Designing a minibinder against a fungal O-methyltransferase domain

How does a small protein cover a greasy surface that has charged groups close by? Burying hydrocarbon is favorable, but taking water away from a charge is costly unless a partner replaces it. This site, on an O-methyltransferase domain-containing protein from Eurotiomycetidae, poses that problem: a largely nonpolar helix lies beside strands bearing both aromatic and charged side chains.

Target sequence: MTLSPTDIAKCGGSGGFAPMAIAEAYPNLNFVVQGQEHTITEETKAAVPQHLKSRVRLEVHDLLKPQTVVADVYFFRWVFHGFAEKYAIEVLRALTPVLKKGAKVVVNDGVIPEAGSEQYRRKGLHDWIGLFKVADPRFKLLNAWKPPKSTIWFVEAEWQP

Starting minibinder, 71 residues: MSLYERFFRKRKKEKNKDGSETTVYEAKDPEDSDAIELMLLNYPIPRIIGLNAEVDIFTEGNSKFLEIKRI

Structure prediction before any mutation:
Amino acid sequence: MTLSPTDIAKCGGSGGFAPMAIAEAYPNLNFVVQGQEHTITEETKAAVPQHLKSRVRLEVHDLLKPQTVVADVYFFRWVFHGFAEKYAIEVLRALTPVLKKGAKVVVNDGVIPEAGSEQYRRKGLHDWIGLFKVADPRFKLLNAWKPPKSTIWFVEAEWQP
Amino acid sequence: MSLYERFFRKRKKEKNKDGSETTVYEAKDPEDSDAIELMLLNYPIPRIIGLNAEVDIFTEGNSKFLEIKRI
């Protein structure tokens, strides 16, 4: 096994349980969990198991402020759902000071799909392409996909400076 | 005991003919925000990073499921 460490910044959403569980399942993953002050508390930081403390850390960060974490993947869930487009652009532009060539930006703002669902929910693809392009044309949309039988989408962009 | 089993019960574990192994987890509380986030975060990561796993997420009735095939 020659998997290199992969650093993931999880931006927004709930506390750190999901990153902790995934870091435990995949030993090559490191997480920085960024959230608001009411989410990232001394209690939530203390909840990180000792064996994960070297690979999972929690910090308060305002997503509209310049990003300070250098990572391979920036994951945003539930961040853009309630935002006007201009704030989404600002969040994406806030990443640029620290983005490495080839870094990924992944966005999910949906719900768990119904099994057997055939709902079509592609109306947002052009909006995502436009959002990344307006934020900075060096963001290149690589993929937009959904789990089978799902109405939710995951969008992946890559930083190609 | 994995941290997944804090919020999920293991419903099924099968060895496939190709040597991979499929585990199906069902959320204990399908409305739990941590369970939901674990499903949604778990789904894209193996694909983006190239891990040897295939993940599916779905809902049947009021139940929510996480299916992991490890290769």

All structures here are models, and every verdict on binding is computed from them rather than measured.

The binder's first helix lays Leu3, Tyr4, Arg6 and Phe7 against the target helix from Phe17 to Ala25. Its second helix spans that helix and the neighboring strands, with Leu38, Leu41 and Ile45 gathered around target Ile22. Each trial modifies the best design so far and is compared with it.

Trial 1 changes leucine 3 to isoleucine, glutamate 37 to aspartate and leucine 40 to aspartate, and predicted binding is far weaker. Ile3 loses touch with target Phe17. In the second helix, Asp37 gives up target Lys10 and Ser14, Asp40 leaves target Phe154, and both form salt bridges with target Arg77. The new charge pairs apparently fail to repay the losses, though no single swap can be blamed.

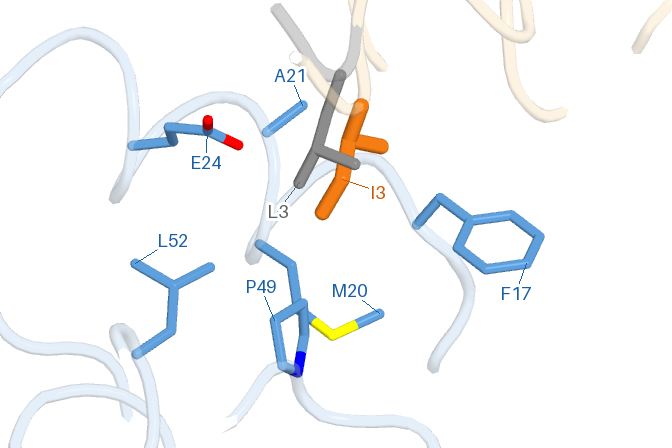
Leucine 3 to isoleucine near target Phe17, Met20, Ala21 and Glu24, with the old side chain gray, the new one orange and target residues blue. Each close-up shows one of several predicted models, with close polar atoms joined by dashes; a bond that most other predictions lack is treated as absent in the text.

Trial 2 swaps arginine 70 to lysine, and predicted binding is about the same. The arginine, on the fourth strand, only grazes target Ala25 and Tyr26, and the lysine makes no lasting contact. With the charge preserved, little seems to be at stake, and the starting design is retained.

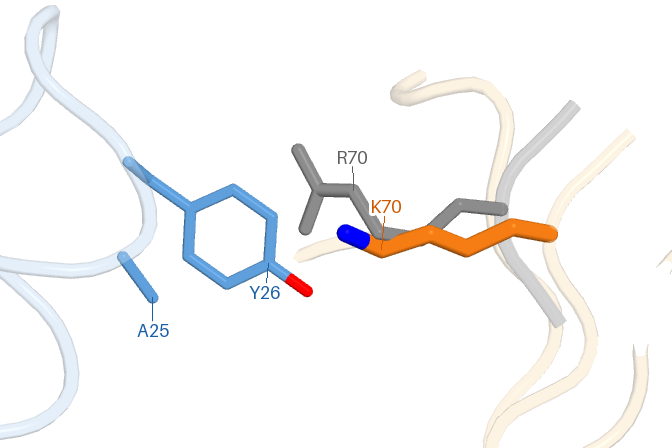
Arginine 70 to lysine, beside target Ala25 and Tyr26.

In trial 3, aspartate 56 to proline is predicted to bind worse. This third-strand position loses a faint contact with target Pro147 and Pro148, while contacts shift elsewhere, including the loss of binder Leu51 against target Tyr26. Proline restricts the backbone and lacks an amide hydrogen, so it may disturb the strand.

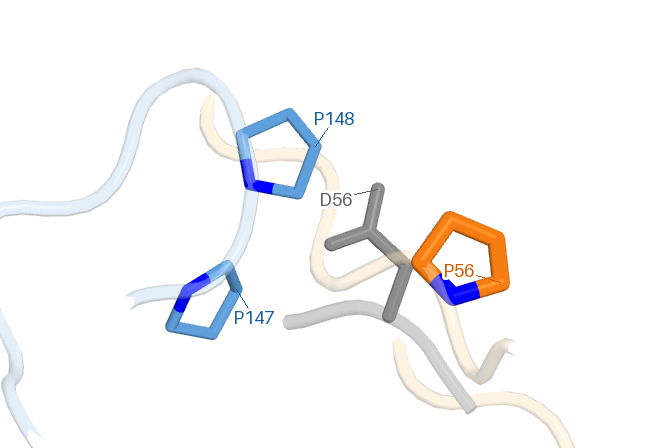
Aspartate 56 to proline, with target Pro147 and Pro148.

Trial 4 combines leucine 41 to phenylalanine with arginine 47 to glutamine, and predicted binding is much weaker. Phe41 keeps the leucine's contacts with target Ala18, Pro19, Ile22 and Phe75 and adds Lys10 and Phe31. Gln47 still rests on target Trp145. The ring may crowd a space suited to leucine, although the lost charge at 47 could also matter.

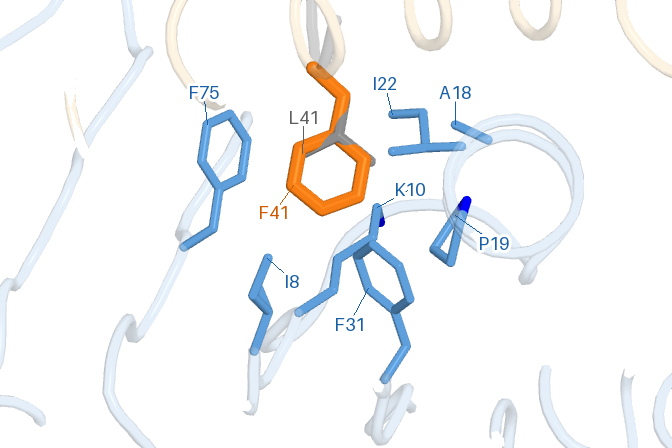
Leucine 41 to phenylalanine, among target Lys10, Ala18, Pro19, Ile22, Phe31 and Phe75.

Trial 5, leucine 41 to proline, is predicted to bind far worse. The variant cannot be placed reliably on the target, so its contacts are unknown. Proline probably both disrupts the second helix and vacates the nonpolar space that leucine fills.

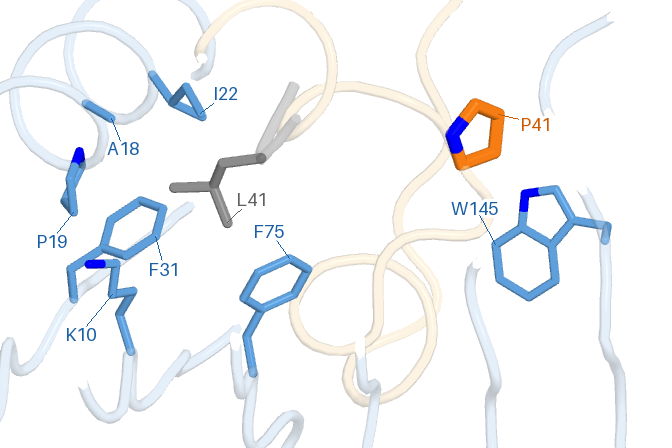
Leucine 41 to proline, laid onto the earlier design's pose near target Ala18, Pro19, Ile22 and Phe75.

Trial 6 takes leucine 3 to phenylalanine and arginine 47 to glutamate, giving weaker predicted binding. Phe3 reaches target Pro49 and Leu52 but loses the backbone hydrogen bond to Glu24. Glu47 leaves target Trp145, hydrogen bonds to Asn143 and sits close to Glu156. Repulsion between those neighboring acids is a plausible cost, inseparable here from that of the new ring.

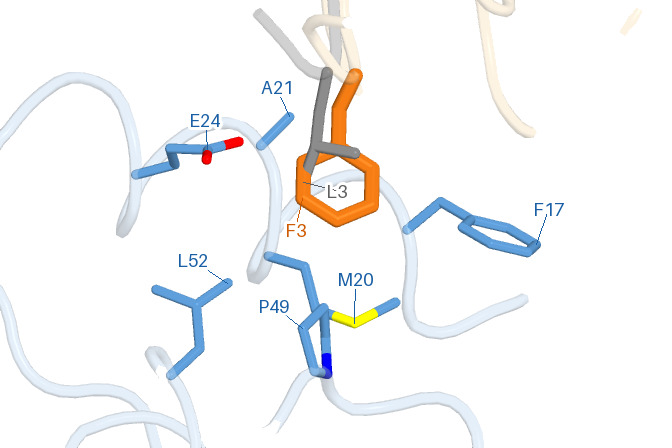
Leucine 3 to phenylalanine, with target Phe17, Glu24, Pro49 and Leu52.

With arginine 6 to glycine in trial 7, predicted binding is far weaker. The arginine lies against target Phe17, and glycine has no side chain to take its place. Glycine also favors a flexible backbone, so the swap may cost both packing and stability in the first helix.

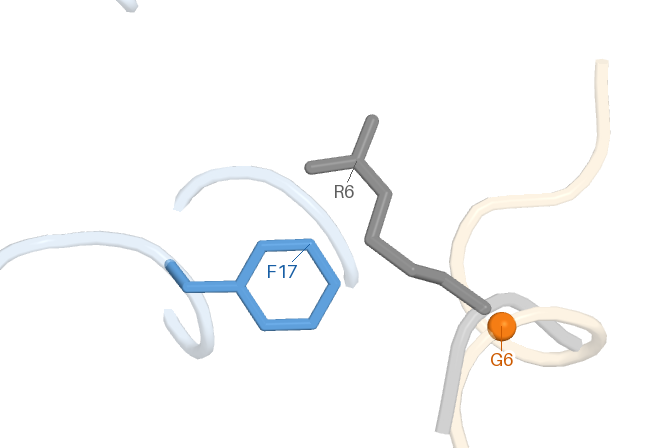
Arginine 6 to glycine, next to target Phe17.

Trial 8 pairs leucine 3 to phenylalanine with leucine 38 to alanine, and the design is predicted to bind far worse. Phe3 again reaches target Pro49 and Leu52, now keeping the bond to Glu24. Ala38 retains target Ala18 but falls short of Ala21 and Ile22. A gap against the target helix is a likely cost, though the ring may contribute. A new salt bridge from binder Arg47 to target Glu156 does not rescue the pair.

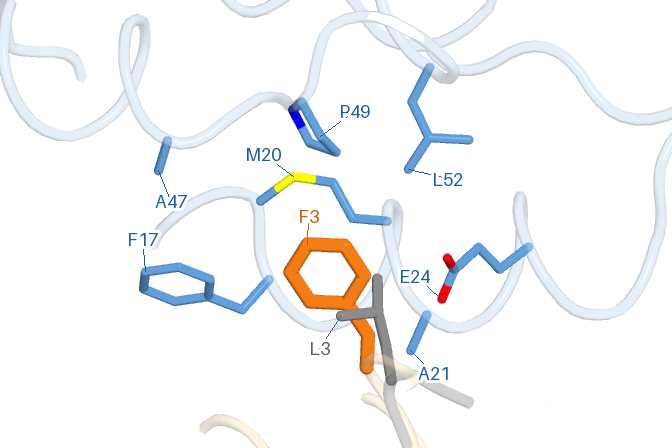
Leucine 3 to phenylalanine, amid target Phe17, Met20, Glu24, Ala47, Pro49 and Leu52.

Trial 9 changes serine 33 to glutamate and isoleucine 48 to valine, and predicted binding is stronger. Ser33 has no steady partner, whereas Glu33 forms a salt bridge with target Arg77. At the other end of the second helix, Val48 keeps target Val106 and trades Trp145 for Val73, Lys104 and Glu156. The added charge pair, the fit of a smaller side chain against the strands, or both could explain the gain. Both swaps are carried forward.

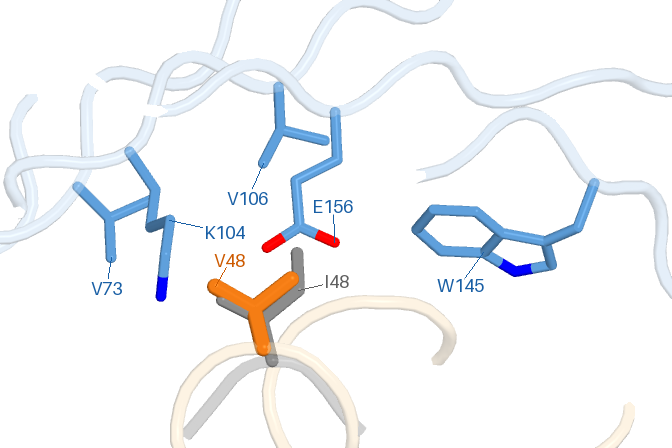
Isoleucine 48 to valine, with target Val73, Lys104, Val106, Trp145 and Glu156.

Trial 10 brings together glutamate 37 to methionine, aspartate 56 to glutamate and isoleucine 57 to alanine, and is predicted to bind much worse. Met37 still touches target Lys10, but the salt bridge is gone, as are the hydrogen bonds to target Ser14. Glu56 remains marginal, and Ala57 only brushes target Pro147, where isoleucine packs. Losing the polar network at 37 is a reasonable suspect, possibly compounded by looser packing at 57.

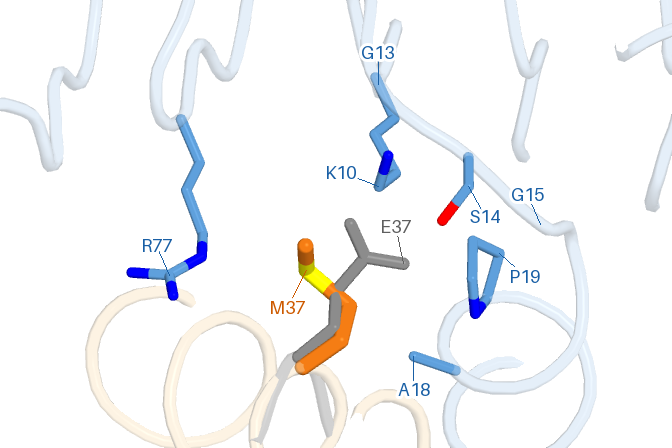
Glutamate 37 to methionine, near target Lys10, Ser14, Ala18 and Arg77.

Trial 11 swaps leucine 40 to aspartate, proline 44 to alanine and arginine 70 to lysine, and the result is predicted to bind better. Asp40 turns a packing contact with target Arg77 into a salt bridge, keeps Phe154 and exchanges Ile152 for Asn108. Ala44 stays on target Phe75 and Phe154, leaves Val106, and may suit the helix better than proline. Lys70 hydrogen bonds to the backbone of target Ala25. All three enter the best design so far, with credit undivided. Asp40 also appears in trial 1, so a poor combination need not condemn each member.

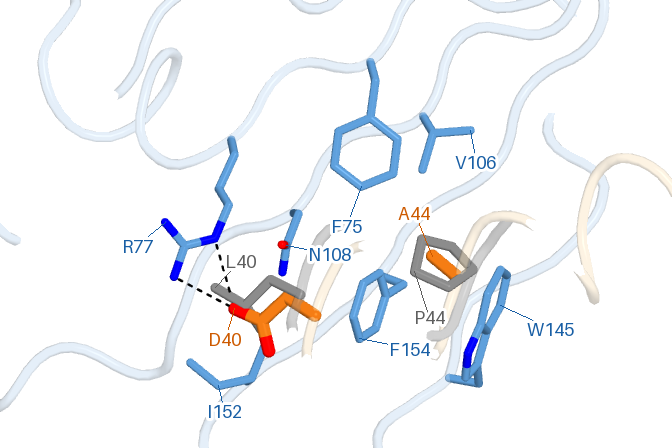
Leucine 40 to aspartate and proline 44 to alanine, with target Phe75, Arg77, Asn108 and Phe154.

In trial 12, leucine 3 to tyrosine, asparagine 42 to aspartate and valine 48 to lysine make predicted binding far weaker. Tyr3 loses the backbone hydrogen bond to target Glu24. Asp42 gains a hydrogen bond to target Tyr26, and Lys48 a salt bridge with target Glu156. However, these charged residues also lie against nonpolar target Ile22 and Val106, respectively, where shedding water may cost more than the new bonds return.

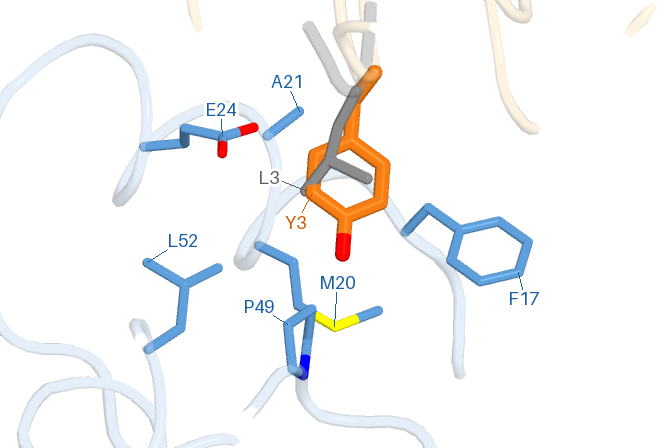
Leucine 3 to tyrosine, beside target Phe17, Met20, Ala21 and Glu24.

Trial 13, glycine 50 to asparagine, gives stronger predicted binding. The glycine, in the loop after the second helix, has no stable contact, and the asparagine only skims target Leu3. Next door, binder Leu51 gains contact with target Leu29. The loop may settle differently, but these small changes do not clearly explain the result. Asn50 is kept.

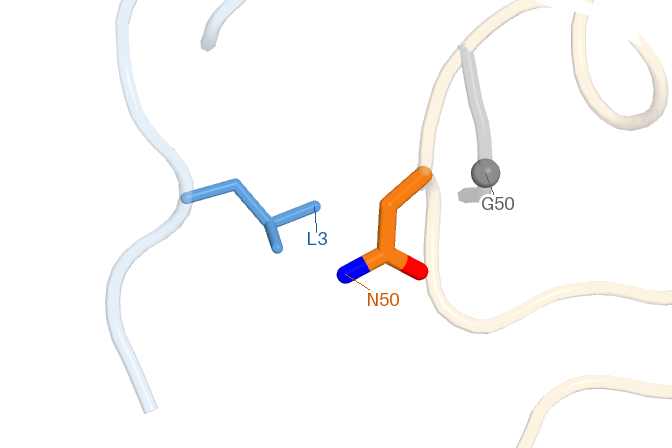
Glycine 50 to asparagine, with target Leu3.

Trial 14 changes leucine 3 to isoleucine and glutamate 37 to aspartate, and the design is predicted to bind worse. Ile3 loses target Phe17 and Glu24, including the backbone hydrogen bond. Asp37 preserves the links to target Lys10 and Ser14 and adds a salt bridge with Arg77. The contacts point toward position 3, where branching close to the backbone may fit poorly.

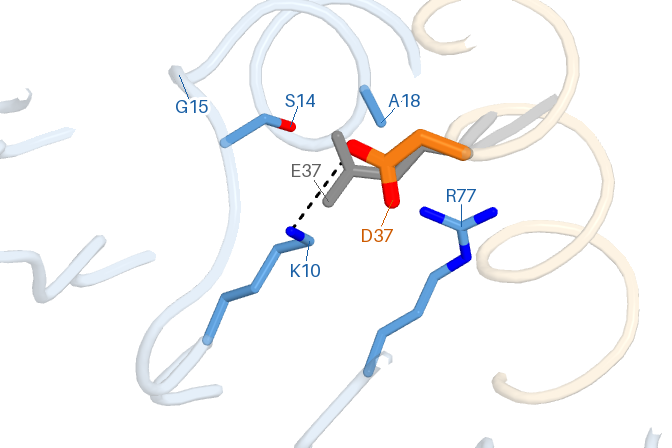
Glutamate 37 to aspartate, among target Lys10, Ser14, Ala18 and Arg77.

Trial 15 combines isoleucine 36 to glutamine with glutamate 37 to aspartate, leaving predicted binding essentially unchanged. Either residue at 36 merely grazes target Arg77, and Asp37 again pairs with target Lys10 and Arg77. The shorter acid seems tolerable here, which adds to the suspicion that Ile3 causes the drop in trial 14. Neither swap is adopted.

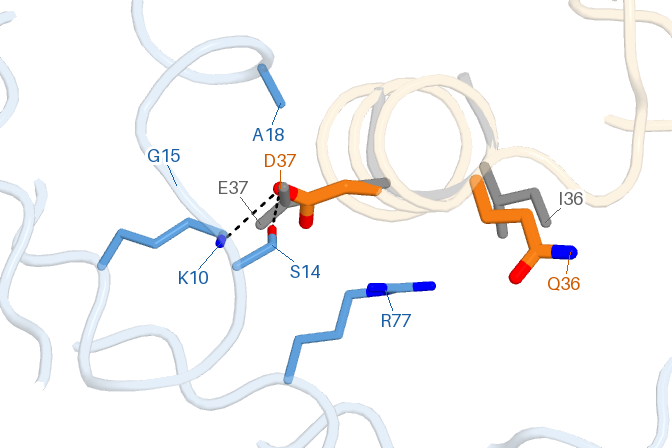
Glutamate 37 to aspartate and isoleucine 36 to glutamine, near target Lys10, Ser14 and Arg77.

In trial 16, leucine 38 to phenylalanine weakens predicted binding. The ring meets the same target residues, Ala18, Ala21 and Ile22, but binder Leu3 loses its hydrogen bond to target Glu24 and binder Tyr4 leaves target Ala21. The extra bulk may nudge the first helix away from the target.

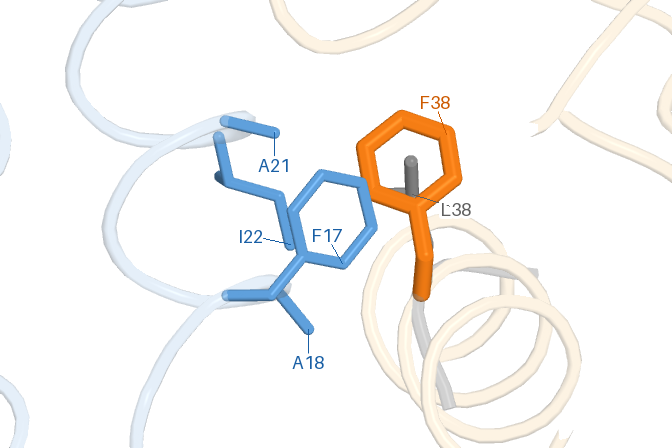
Leucine 38 to phenylalanine, with target Phe17, Ala18, Ala21 and Ile22.

The best design overall comes from trial 13 and carries Glu33, Asp40, Ala44, Val48, Asn50 and Lys70. It is predicted to bind far better than the start, and its interface is modeled with confidence.

Final sequence: MSLYERFFRKRKKEKNKDGSETTVYEAKDPEDEDAIELMDLNYAIPRVINLNAEVDIFTEGNSKFLEIKKI

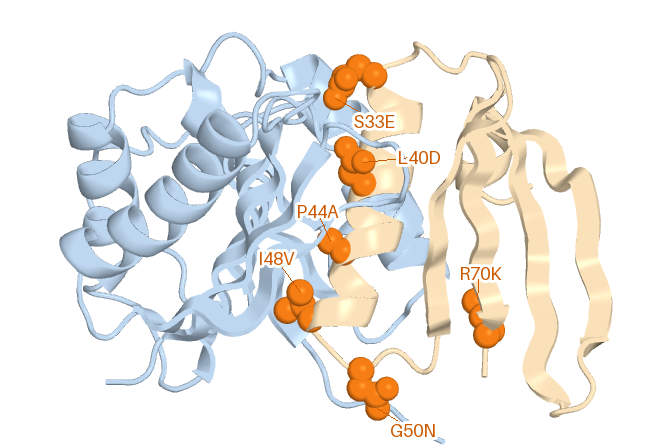
The whole final complex, with the target pale blue, the binder pale orange and side chains that differ from the start as orange spheres.

Against this target, the predictions favor a closely fitted nonpolar center. Leucine is preferred at binder positions 3, 38 and 41, along the target helix, with Arg6 covering target Phe17. Beside that center they favor acids: Glu33 and Asp40 facing target Arg77, and a carboxylate at 37 for target Lys10 and Ser14. Compact Ala44 and Val48 appear to suit the target strands, although they, like Glu33 and Asp40, are tested only in combination. Asn50 is favored on its own.

The predictions argue against aromatic replacements for those leucines, trimming the side chains at 6 or 38, and proline at 41 or 56. More tentatively, they discourage an acid near target Glu156 and charges against target Ile22 or Val106. Extra contacts alone do not ensure stronger predicted binding: each side chain needs a size and charge that suit its surroundings.